# Substitutions in an antibody Fv against a Parcubacteria nucleotidyltransferase domain protein

The target is a polymerase beta nucleotidyltransferase domain-containing protein from the Parcubacteria group.

Target sequence, possibly a single domain: MEKKIKNITNQIVKRYKPEKVFLFGSFATGRAKKNSDVDLLVIKKTKERFTKRLLQVSGLVNSPMGTDILVYTPKEWKSALKEENYFVREIAQTGKLLYDRENKK

Starting Fv, with heavy (HC) and light (LC) chains each numbered sequentially: VH: EVKLVESGGGLVKPGGSLKLSCAASGFDVDDHQMSWVRQTADKRLEWVASIQDEDDPHYSGSVKGRFTISRDIARNILYLQMSSLRSEDTAMYYCARSFLGMKNFAYWGQGTLVTVSA VL: DVVVTQTPLSLPVSLGDQASISCRSSQSVPSSNRNSQLEWYLQKPGQSPKLLIYKVSYRASGVPDRFSGSGSGTDFTLKISRVEAEDLGVYYCFQTLGNVYTFGGGTKLEIK

This is the structural model for those sequences.
């Protein structure tokens, strides 16, 4: 399970070149069930519209697991935190940082 | 600050038409799912229409074919063009915006009242 | 068509009591990802509705921890551990399944 999540993350990092990748949801909290999807938040500098980013990144990932990928820009991430968006704040507090370009881990 | 202000409500006869507007500020209307939700006098809430991509609006079955959701990106306005109005369309109409990447109603305007009566 | 049924329709409580509101959907809500949208909204008197709980159990901004959501499949519950006067209003559950968006009929929370 962890090995498959690492594989998905590596595909995104190499092919999409994001700033950060977070794991969130049931796999991040340890509440995953057999049929749970992998929830990933990708931070990527881009001028693409939100909906086109999903098409781009989903086309880069090959996995037998169901995946749900959400792509924010760094500015959108900051704005969502400022909005007191509980979803985004939960990711920031309890999500697992799987990749950070600046920290290389 | 996210702000949504609806306008264009009023009294209209059955079979008539009305165009509602929602002026948005603090975000761009084409970056989020935008929606219309209505509330009837008995306090029931009903989803009316949503749009995120220009080519992919979605409508409830009760309004499909009669209402058109659209937006003016340059002016940052969401619209609801209503036609063939019926008495059951009488409601307070709210404009709503999602959180980014979600299909929810995270922000709501104050509403604009539409009354369809002979 | 998706039918969403809330019970009870009216819930009189005393301040400090626990309150529980049930939401039942005619179709199972998949538990995967952000597109599995089982949510709760609160409309206080004279106000627009506000998002309270999203994705079954996540509290929206500013929502106190006395509110909790739970459930899966077709059966979902909103609990308020200690009702306060500011909690009065009408609670709606809300389900998204694909592009079909359905509200429950509402539950009025009122003080005895």
């Amino acid at each position: 399970m962890e090995k498959k999540i690492k594989n998905i993350t590596n595909q995104i990092v190499k092919r999409y070149k994001p700033e950060k990748v977070f794991l969130f949801g049931s796999f991040a909290t340890g509440r995953a069930k057999k049929n749970s999807d992998v929830d990933l938040l990708v931070i990527k500098k881009t001028k693409e519209r939100f909906t086109k980013r999903l098409l781009q990144v989903s086309g880069l990932v090959n996995s037998p697991m169901g995946t749900d990928i959400l792509v924010y820009t760094p500015k959108e991430w900051k704005s969502a935190l400022k909005e007191e968006n509980y979803f985004v704040r939960e990711i920031a507090q309890t999500g697992k940082l799987l990749y950070d370009r600046e920290n290389k881990k | 600050e996210v702000k949504l202000v609806e306008s264009g409500g009023g009294l209209v006869k059955p079979g008539g038409s009305l165009k509602l507007s929602c002026a948005a500020s603090g975000f761009d209307v084409d970056d989020h799912q935008m929606s219309w939700v209505r509330q009837t006098a008995d306090k029931r809430l009903e989803w009316v229409a949503s749009i995120q991509d220009e080519d992919d609006p979605h409508y409830s079955g009760s309004v499909k074919g009669r209402f058109t959701i659209s937006r003016d990106i340059a002016r940052n306005i969401l619209y609801l063009q209503m036609s063939s109005l019926r008495s059951e369309d009488t409601a307070m109409y709210y404009c709503a915006r999602s959180f980014l990447g979600m299909k929810n109603f995270a922000y709501w305007g104050q509403g604009t009242l539409v009354t369809v009566s002979a | 068509d998706v039918v969403v049924t809330q019970t009870p329709l009216s819930l009189p409580v005393s301040l400090g009591d626990q309150a529980s509101i049930s939401c039942r959907s005619s179709q199972s809500v998949p538990s995967s990802n952000r597109n599995s949208q089982l949510e709760w909204y609160l409309q206080k008197p004279g106000q627009s509705p506000k998002l309270l709980i999203y994705k079954v159990s996540y509290r929206a901004s500013g929502v106190p921890d006395r509110f909790s959501g739970s459930g899966s499949g077709t059966d979902f519950t909103l609990k308020i551990s200690r009702v306060e006067a500011e909690d009065l209003g009408v609670y709606y559950c809300f389900q998204t399944l694909g592009n079909v968006y359905t509200f429950g009929g509402g539950t009025k929370l009122e003080i005895k």

All structures and binding effects described here are predicted by computation, and none has been measured at the bench.

## The HC CDR3 loop

Round 1 makes HC R97N in the starting design, where Arg97 forms a salt bridge with target Glu83. The variant ranks lower, and the starting design remains the parent. No reliable pose emerges, so the contacts of Asn97 are unknown. A short, neutral amide probably lacks both the reach and the charge to pair with the glutamate.

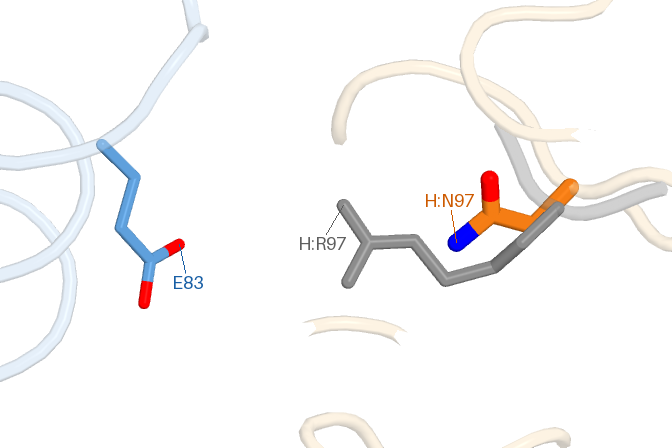
HC R97N beside target Glu83, with the old side chain in gray, the new one in orange and target residues in blue. Each close-up shows one of several predicted models, with close polar atoms joined by dashes; the text follows the consensus of the predictions, so the two can differ.

Round 2 tries HC M102F, at a methionine that rests against target Phe87. The substitution is expected to help, and this design becomes the parent. Phe102 meets the same partner, plausibly with a broader, more rigid surface suited to ring-against-ring contact. Elsewhere, HC Asp30 gains a backbone hydrogen bond to target Arg49, and LC Tyr58 comes into contact with target Tyr86.

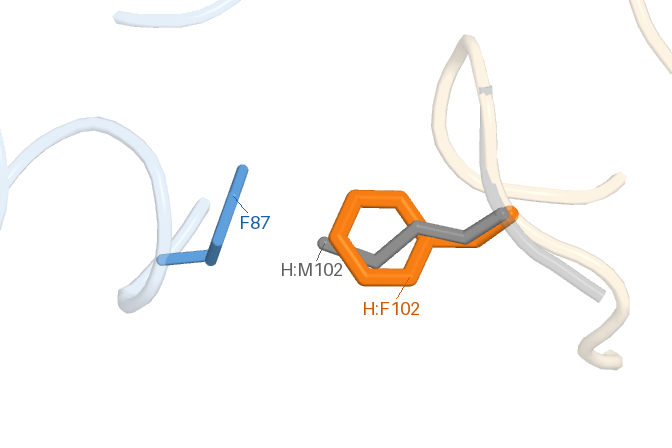
HC M102F beside target Phe87.

In round 3, HC L100V shortens a leucine that lies against target Phe50, Tyr72 and Glu76 and makes a backbone hydrogen bond to Tyr72. This scores below the parent, so leucine stays. The variant cannot be placed on the target with confidence. Valine is also hydrophobic, which suggests that the length or branching of the side chain matters here.

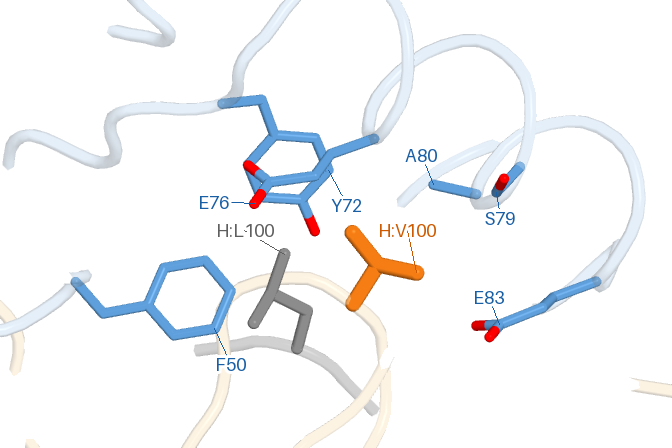
HC L100V with target Phe50, Tyr72, Glu76 and nearby residues.

## HC CDR1, HC CDR2 and the LC loops

Round 4 introduces HC D53Y in CDR2, where the aspartate touches target Thr51 and hydrogen bonds to it. The result ranks about level with the parent and is not kept. The pose shifts, and Tyr53 leans on target Phe50 and Thr51 without the hydrogen bond. HC Gln52 loses its contact with Thr51, while HC Arg71 no longer sits near the like charge of target Arg49. These gains and losses may roughly cancel.

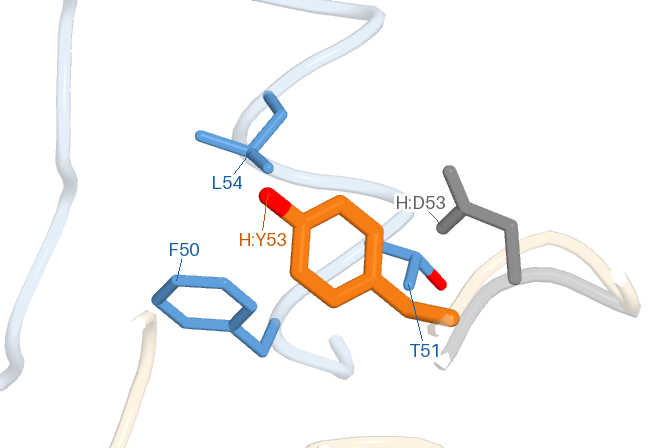
HC D53Y near target Phe50, Thr51 and Leu54, with the old binder laid onto the new pose.

Round 5 combines HC D28S with LC R34G/N99T. HC Asp28 and LC Asn99 have no persistent contact with the target, whereas LC Arg34, in CDR1, lies along target Asp68 and Leu70 and forms a salt bridge with Asp68. Predicted binding is about the same, and the parent stands. None of the new residues engages the target steadily. Packing is also lost between HC Asp53 and target Thr51, and between LC Tyr54 and Tyr58 and target Tyr86. The arginine's salt bridge may be worth little, although the accompanying substitutions could mask a cost.

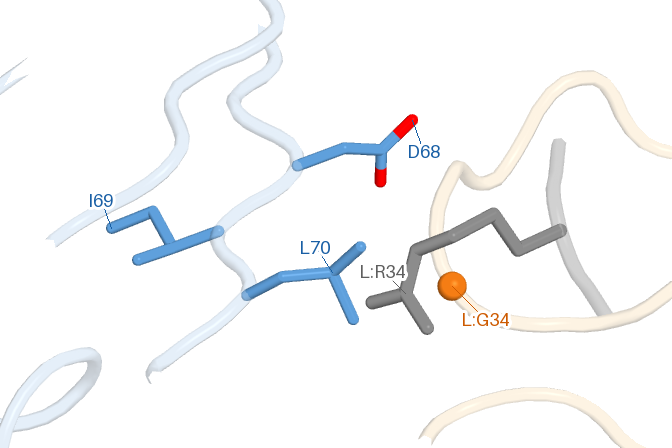
LC R34G with target Asp68, Ile69 and Leu70.

## Around HC CDR3 and the target's aromatic and acidic residues

Round 6 tests HC L100R, replacing the leucine that sits among target Phe50, Tyr72 and Glu76. The variant is predicted to bind worse and is dropped. There is no dependable pose to inspect. Although Glu76 offers a negative charge, a long, charged side chain may fit poorly beside the two aromatic rings. Taken with the valine result, this points to a preference for leucine's size and shape.

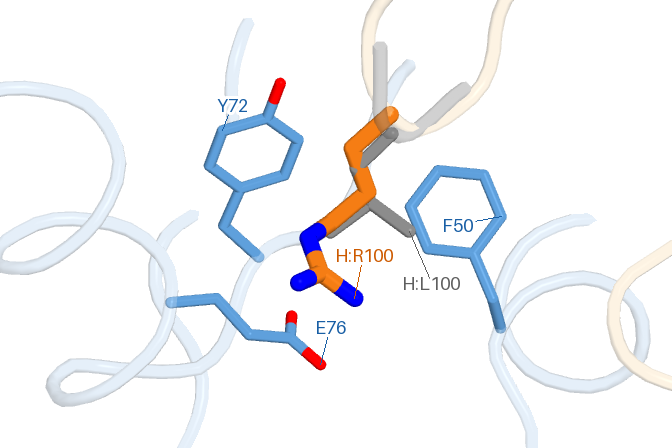
HC L100R with target Phe50, Tyr72 and Glu76.

Next door, round 7 makes HC F99M at a phenylalanine that contacts target Asn85. It ranks lower than the parent and is set aside. The modelled complex is too uncertain for contacts to explain why. One possibility is that the long, flexible methionine does little to hold this part of the loop in shape.

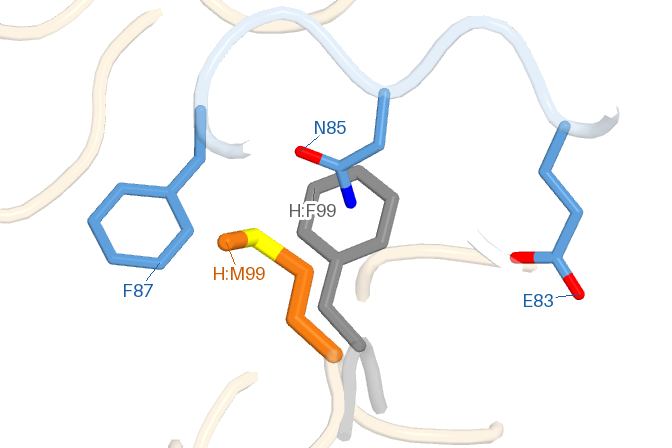
HC F99M with target Glu83, Asn85 and Phe87.

Round 8 applies HC D53Y/R97H/F102D. In the parent, Asp53 hydrogen bonds to target Thr51, Arg97 pairs with target Glu83, and Phe102 rests on target Phe87. The combination scores far below the parent and is discarded, with no trustworthy pose. D53Y alone makes little difference, so suspicion falls on the CDR3 changes: histidine is shorter than arginine and mostly neutral, and aspartate brings charge to a hydrophobic contact. Their shares of the loss cannot be separated.

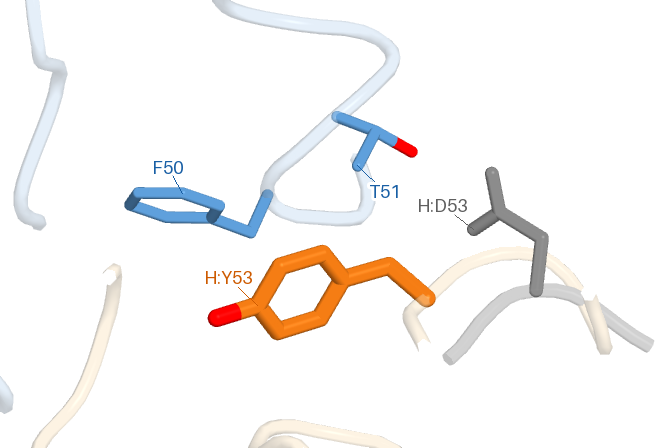
HC D53Y with target Phe50 and Thr51.

Round 9 makes HC F99V, again replacing the ring that touches target Asn85. This design ranks far higher and becomes the parent, now carrying HC F99V/M102F. Val99 contacts both Asn85 and Tyr86 of the target. Tyr86 also gains a hydrogen bond and packing from HC Asn104, plus contact with LC Leu51. In exchange, LC Tyr58 leaves Tyr86, and LC Tyr54 loses its hydrogen bond to the backbone of target Phe87. A compact, beta-branched side chain probably lets Tyr86 settle between the two antibody chains in a way that the longer phenylalanine and methionine do not.

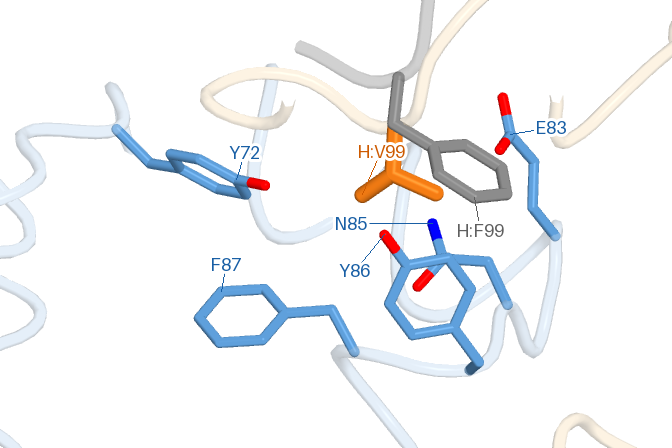
HC F99V with target Tyr72, Glu83, Asn85, Tyr86 and Phe87.

In round 10, HC R97V removes the arginine that bridges to target Glu83. The substitution is expected to hurt badly, and arginine is retained. Val97 makes no lasting contact with the target. Both single substitutions at this position rank lower, each in a different parent, which supports the inference that a long, positive side chain reaching Glu83 is important.

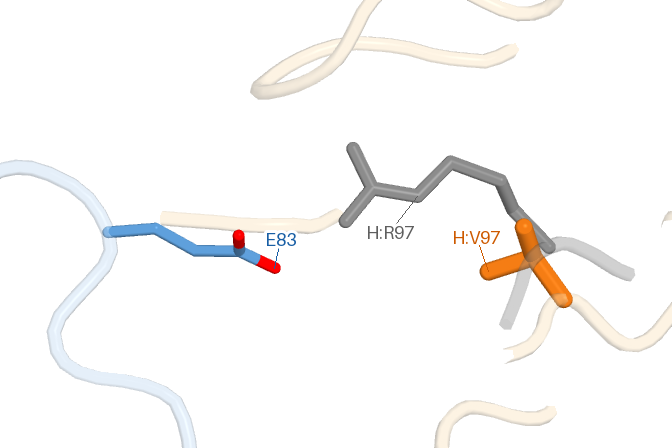
HC R97V beside target Glu83.

## The HC loops at target Arg49 and Tyr86

Round 11 brings in HC D30Y/Q52F/N104D, one substitution in each HC CDR. Asp30 has a salt bridge and a backbone hydrogen bond to target Arg49, and Gln52 only grazes target Arg49, Phe50 and Thr51. Asn104 touches target Tyr86 and hydrogen bonds to it. The set scores above the parent, and all three substitutions are carried forward.

Tyr30 keeps the backbone bond and lies against Arg49 in place of the salt bridge. Phe52 contacts Phe50 and makes its own backbone bond to Arg49, while Asp104 preserves the interactions with Tyr86. The added aromatic surface may be responsible, or the carboxylate may accept a better hydrogen bond from the tyrosine, but no variant isolates the source of the gain.

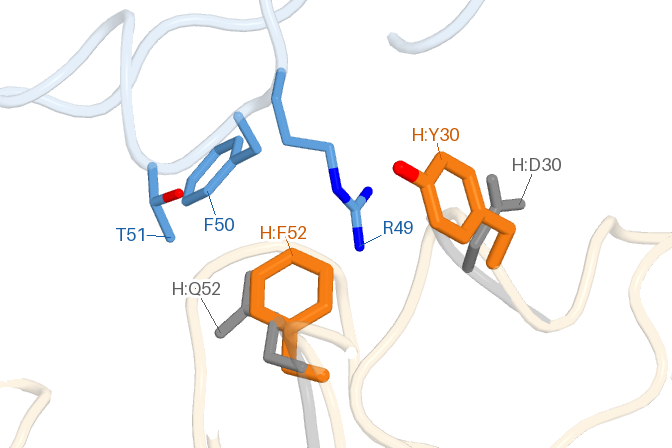
HC D30Y/Q52F with target Arg49, Phe50 and Thr51.

Round 12 adds a hydroxyl through HC F52Y, at the residue that meets target Phe50 and bonds through its backbone to target Arg49. The ranking hardly moves, so phenylalanine stays. Tyr52 keeps that backbone bond, touches target Arg49, Phe50 and Thr51, and adds hydrogen bonds to Arg49 and the Phe50 backbone. Elsewhere, LC Ser61 loses its bond to the backbone of target Glu84. The new polar contacts may only repay the cost of taking the hydroxyl out of water.

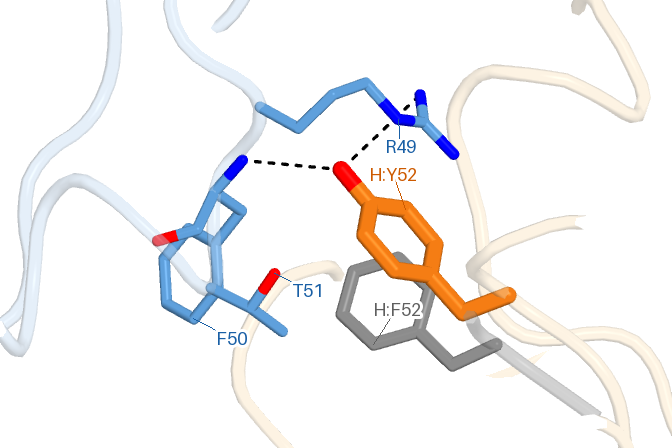
HC F52Y with target Arg49, Phe50 and Thr51.

## HC CDR3 and LC CDR1 near target Asp68, Glu83 and Tyr86

Round 13 makes HC Y107R at the end of CDR3, where the tyrosine hydrogen bonds to target Glu83. It scores on a par with the parent and is not adopted. Arg107 only brushes the glutamate and forms no salt bridge. Since Glu83 already pairs with HC Arg97 in the parent, another positive charge may have little to add.

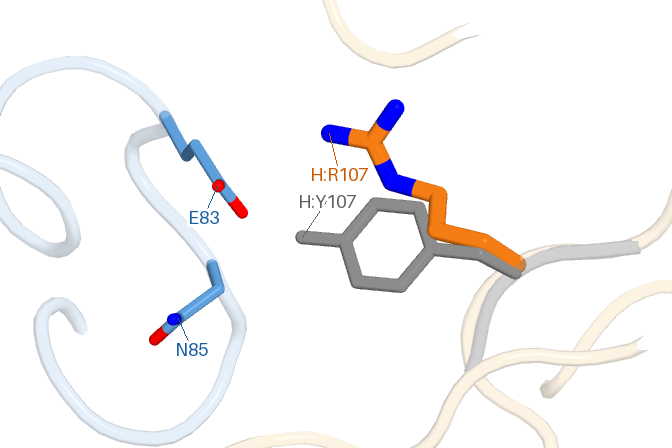
HC Y107R with target Glu83 and Asn85.

In round 14, HC F102I replaces the ring that now contacts target Leu70 as well as Phe87. The variant is predicted to bind worse, and the parent is unchanged. Ile102 touches target Tyr86 and Phe87 but not Leu70, and HC Val99 picks up contact with Phe87. LC Arg34 loses its packing against target Asp68, and LC Ser61 its bond to the target Glu84 backbone. Phenylalanine outranks both methionine and isoleucine here, so its flat ring seems to offer more than hydrophobicity alone.

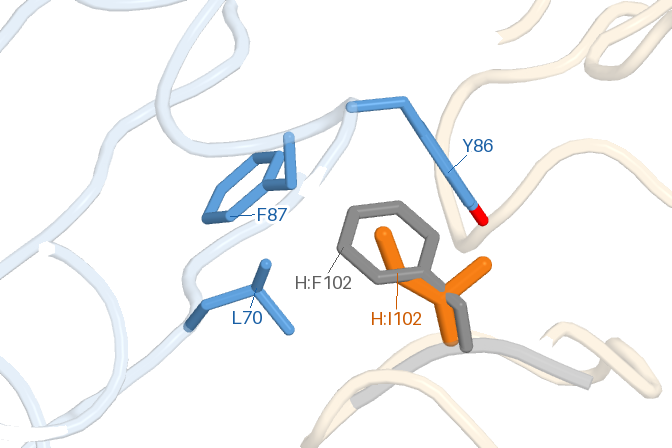
HC F102I with target Leu70, Tyr86 and Phe87.

Round 15 tries HC D104L, at the aspartate that touches and hydrogen bonds to target Tyr86. This ranks lower and is not kept. Leu104 has no stable target contact, and LC Ser61 loses its hydrogen bonds to the backbone of target Glu84 and Tyr86. Asparagine and aspartate can both bond to the tyrosine while leucine's side chain cannot, so the position probably calls for a small polar partner.

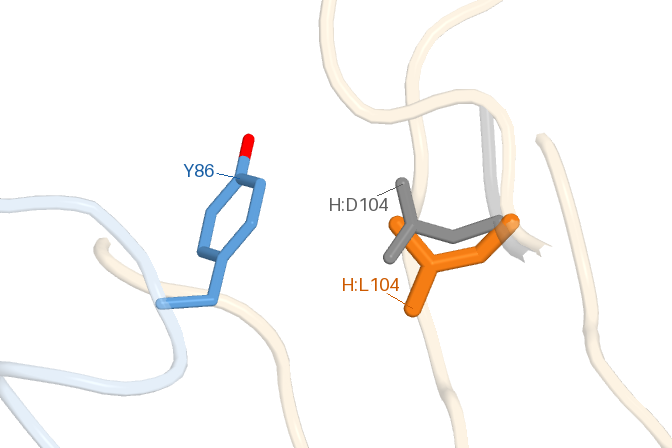
HC D104L beside target Tyr86.

Round 16 makes LC R34S, replacing the arginine that contacts target Asp68 and Leu70 and forms a salt bridge with Asp68. The substitution is expected neither to help nor to hurt appreciably, and the parent stands. Ser34 still touches Asp68 and hydrogen bonds to it, while LC Ser61 loses its bonds to the backbone of target Glu84 and Tyr86. Together with the glycine in round 5, this suggests that the salt bridge contributes little overall.

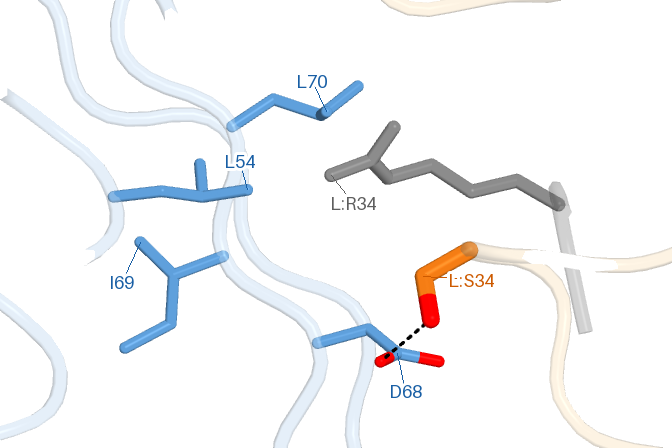
LC R34S with target Leu54, Asp68, Ile69 and Leu70.

In round 17, HC Y107F takes the hydroxyl from the tyrosine that hydrogen bonds to target Glu83. The variant ranks alongside the parent and does not replace it. Phe107 rests against Glu83 without the hydrogen bond. As arginine is also tolerated here, that bond appears dispensable.

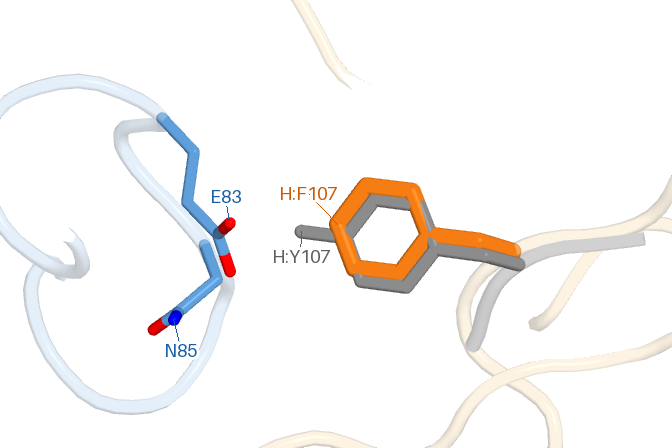
HC Y107F with target Glu83 and Asn85.

## The whole interface

The best design overall is the one from round 11, which carries HC D30Y/Q52F/F99V/M102F/N104D and an unchanged LC. It ranks far higher than the starting design, and its interface is predicted with confidence.

Final sequence: VH: EVKLVESGGGLVKPGGSLKLSCAASGFDVYDHQMSWVRQTADKRLEWVASIFDEDDPHYSGSVKGRFTISRDIARNILYLQMSSLRSEDTAMYYCARSVLGFKDFAYWGQGTLVTVSA VL: DVVVTQTPLSLPVSLGDQASISCRSSQSVPSSNRNSQLEWYLQKPGQSPKLLIYKVSYRASGVPDRFSGSGSGTDFTLKISRVEAEDLGVYYCFQTLGNVYTFGGGTKLEIK

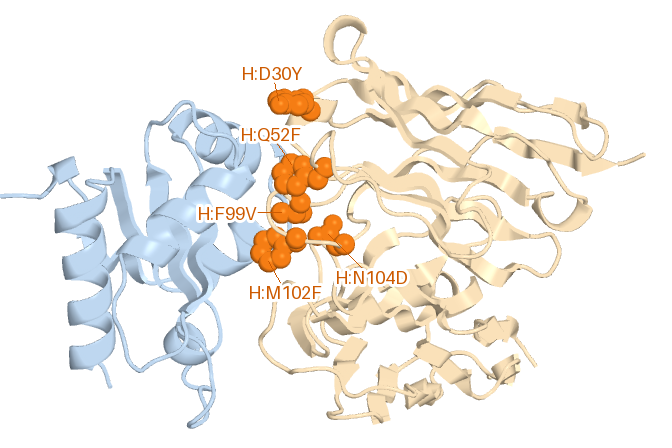
The final complex, with the target in pale blue, the binder in pale orange and side chains that differ from the start as orange spheres.

The predictions favor an interface carried by HC CDR3. Arginine at HC 97 reaches target Glu83, and leucine at HC 100 fits against target Phe50, Tyr72 and Glu76. A compact valine suits HC 99, beside target Asn85 and Tyr86, while HC 102 does best with a phenylalanine ring spanning target Leu70 and Phe87. HC 104 favors a small hydrogen-bonding partner for target Tyr86, which LC Leu51 and Tyr54 also contact.

Aromatic residues at HC 30 and 52 are compatible with the patch at target Arg49 and Phe50, although their predicted benefit is seen only together with HC N104D. HC 53, HC 107 and LC 34 tolerate the replacements tried, so a modelled hydrogen bond or salt bridge does not by itself mark a position as important.

The predictions argue against removing the arginine at HC 97, placing methionine or phenylalanine at HC 99, shortening or charging HC 100, giving up the ring at HC 102, and making HC 104 hydrophobic.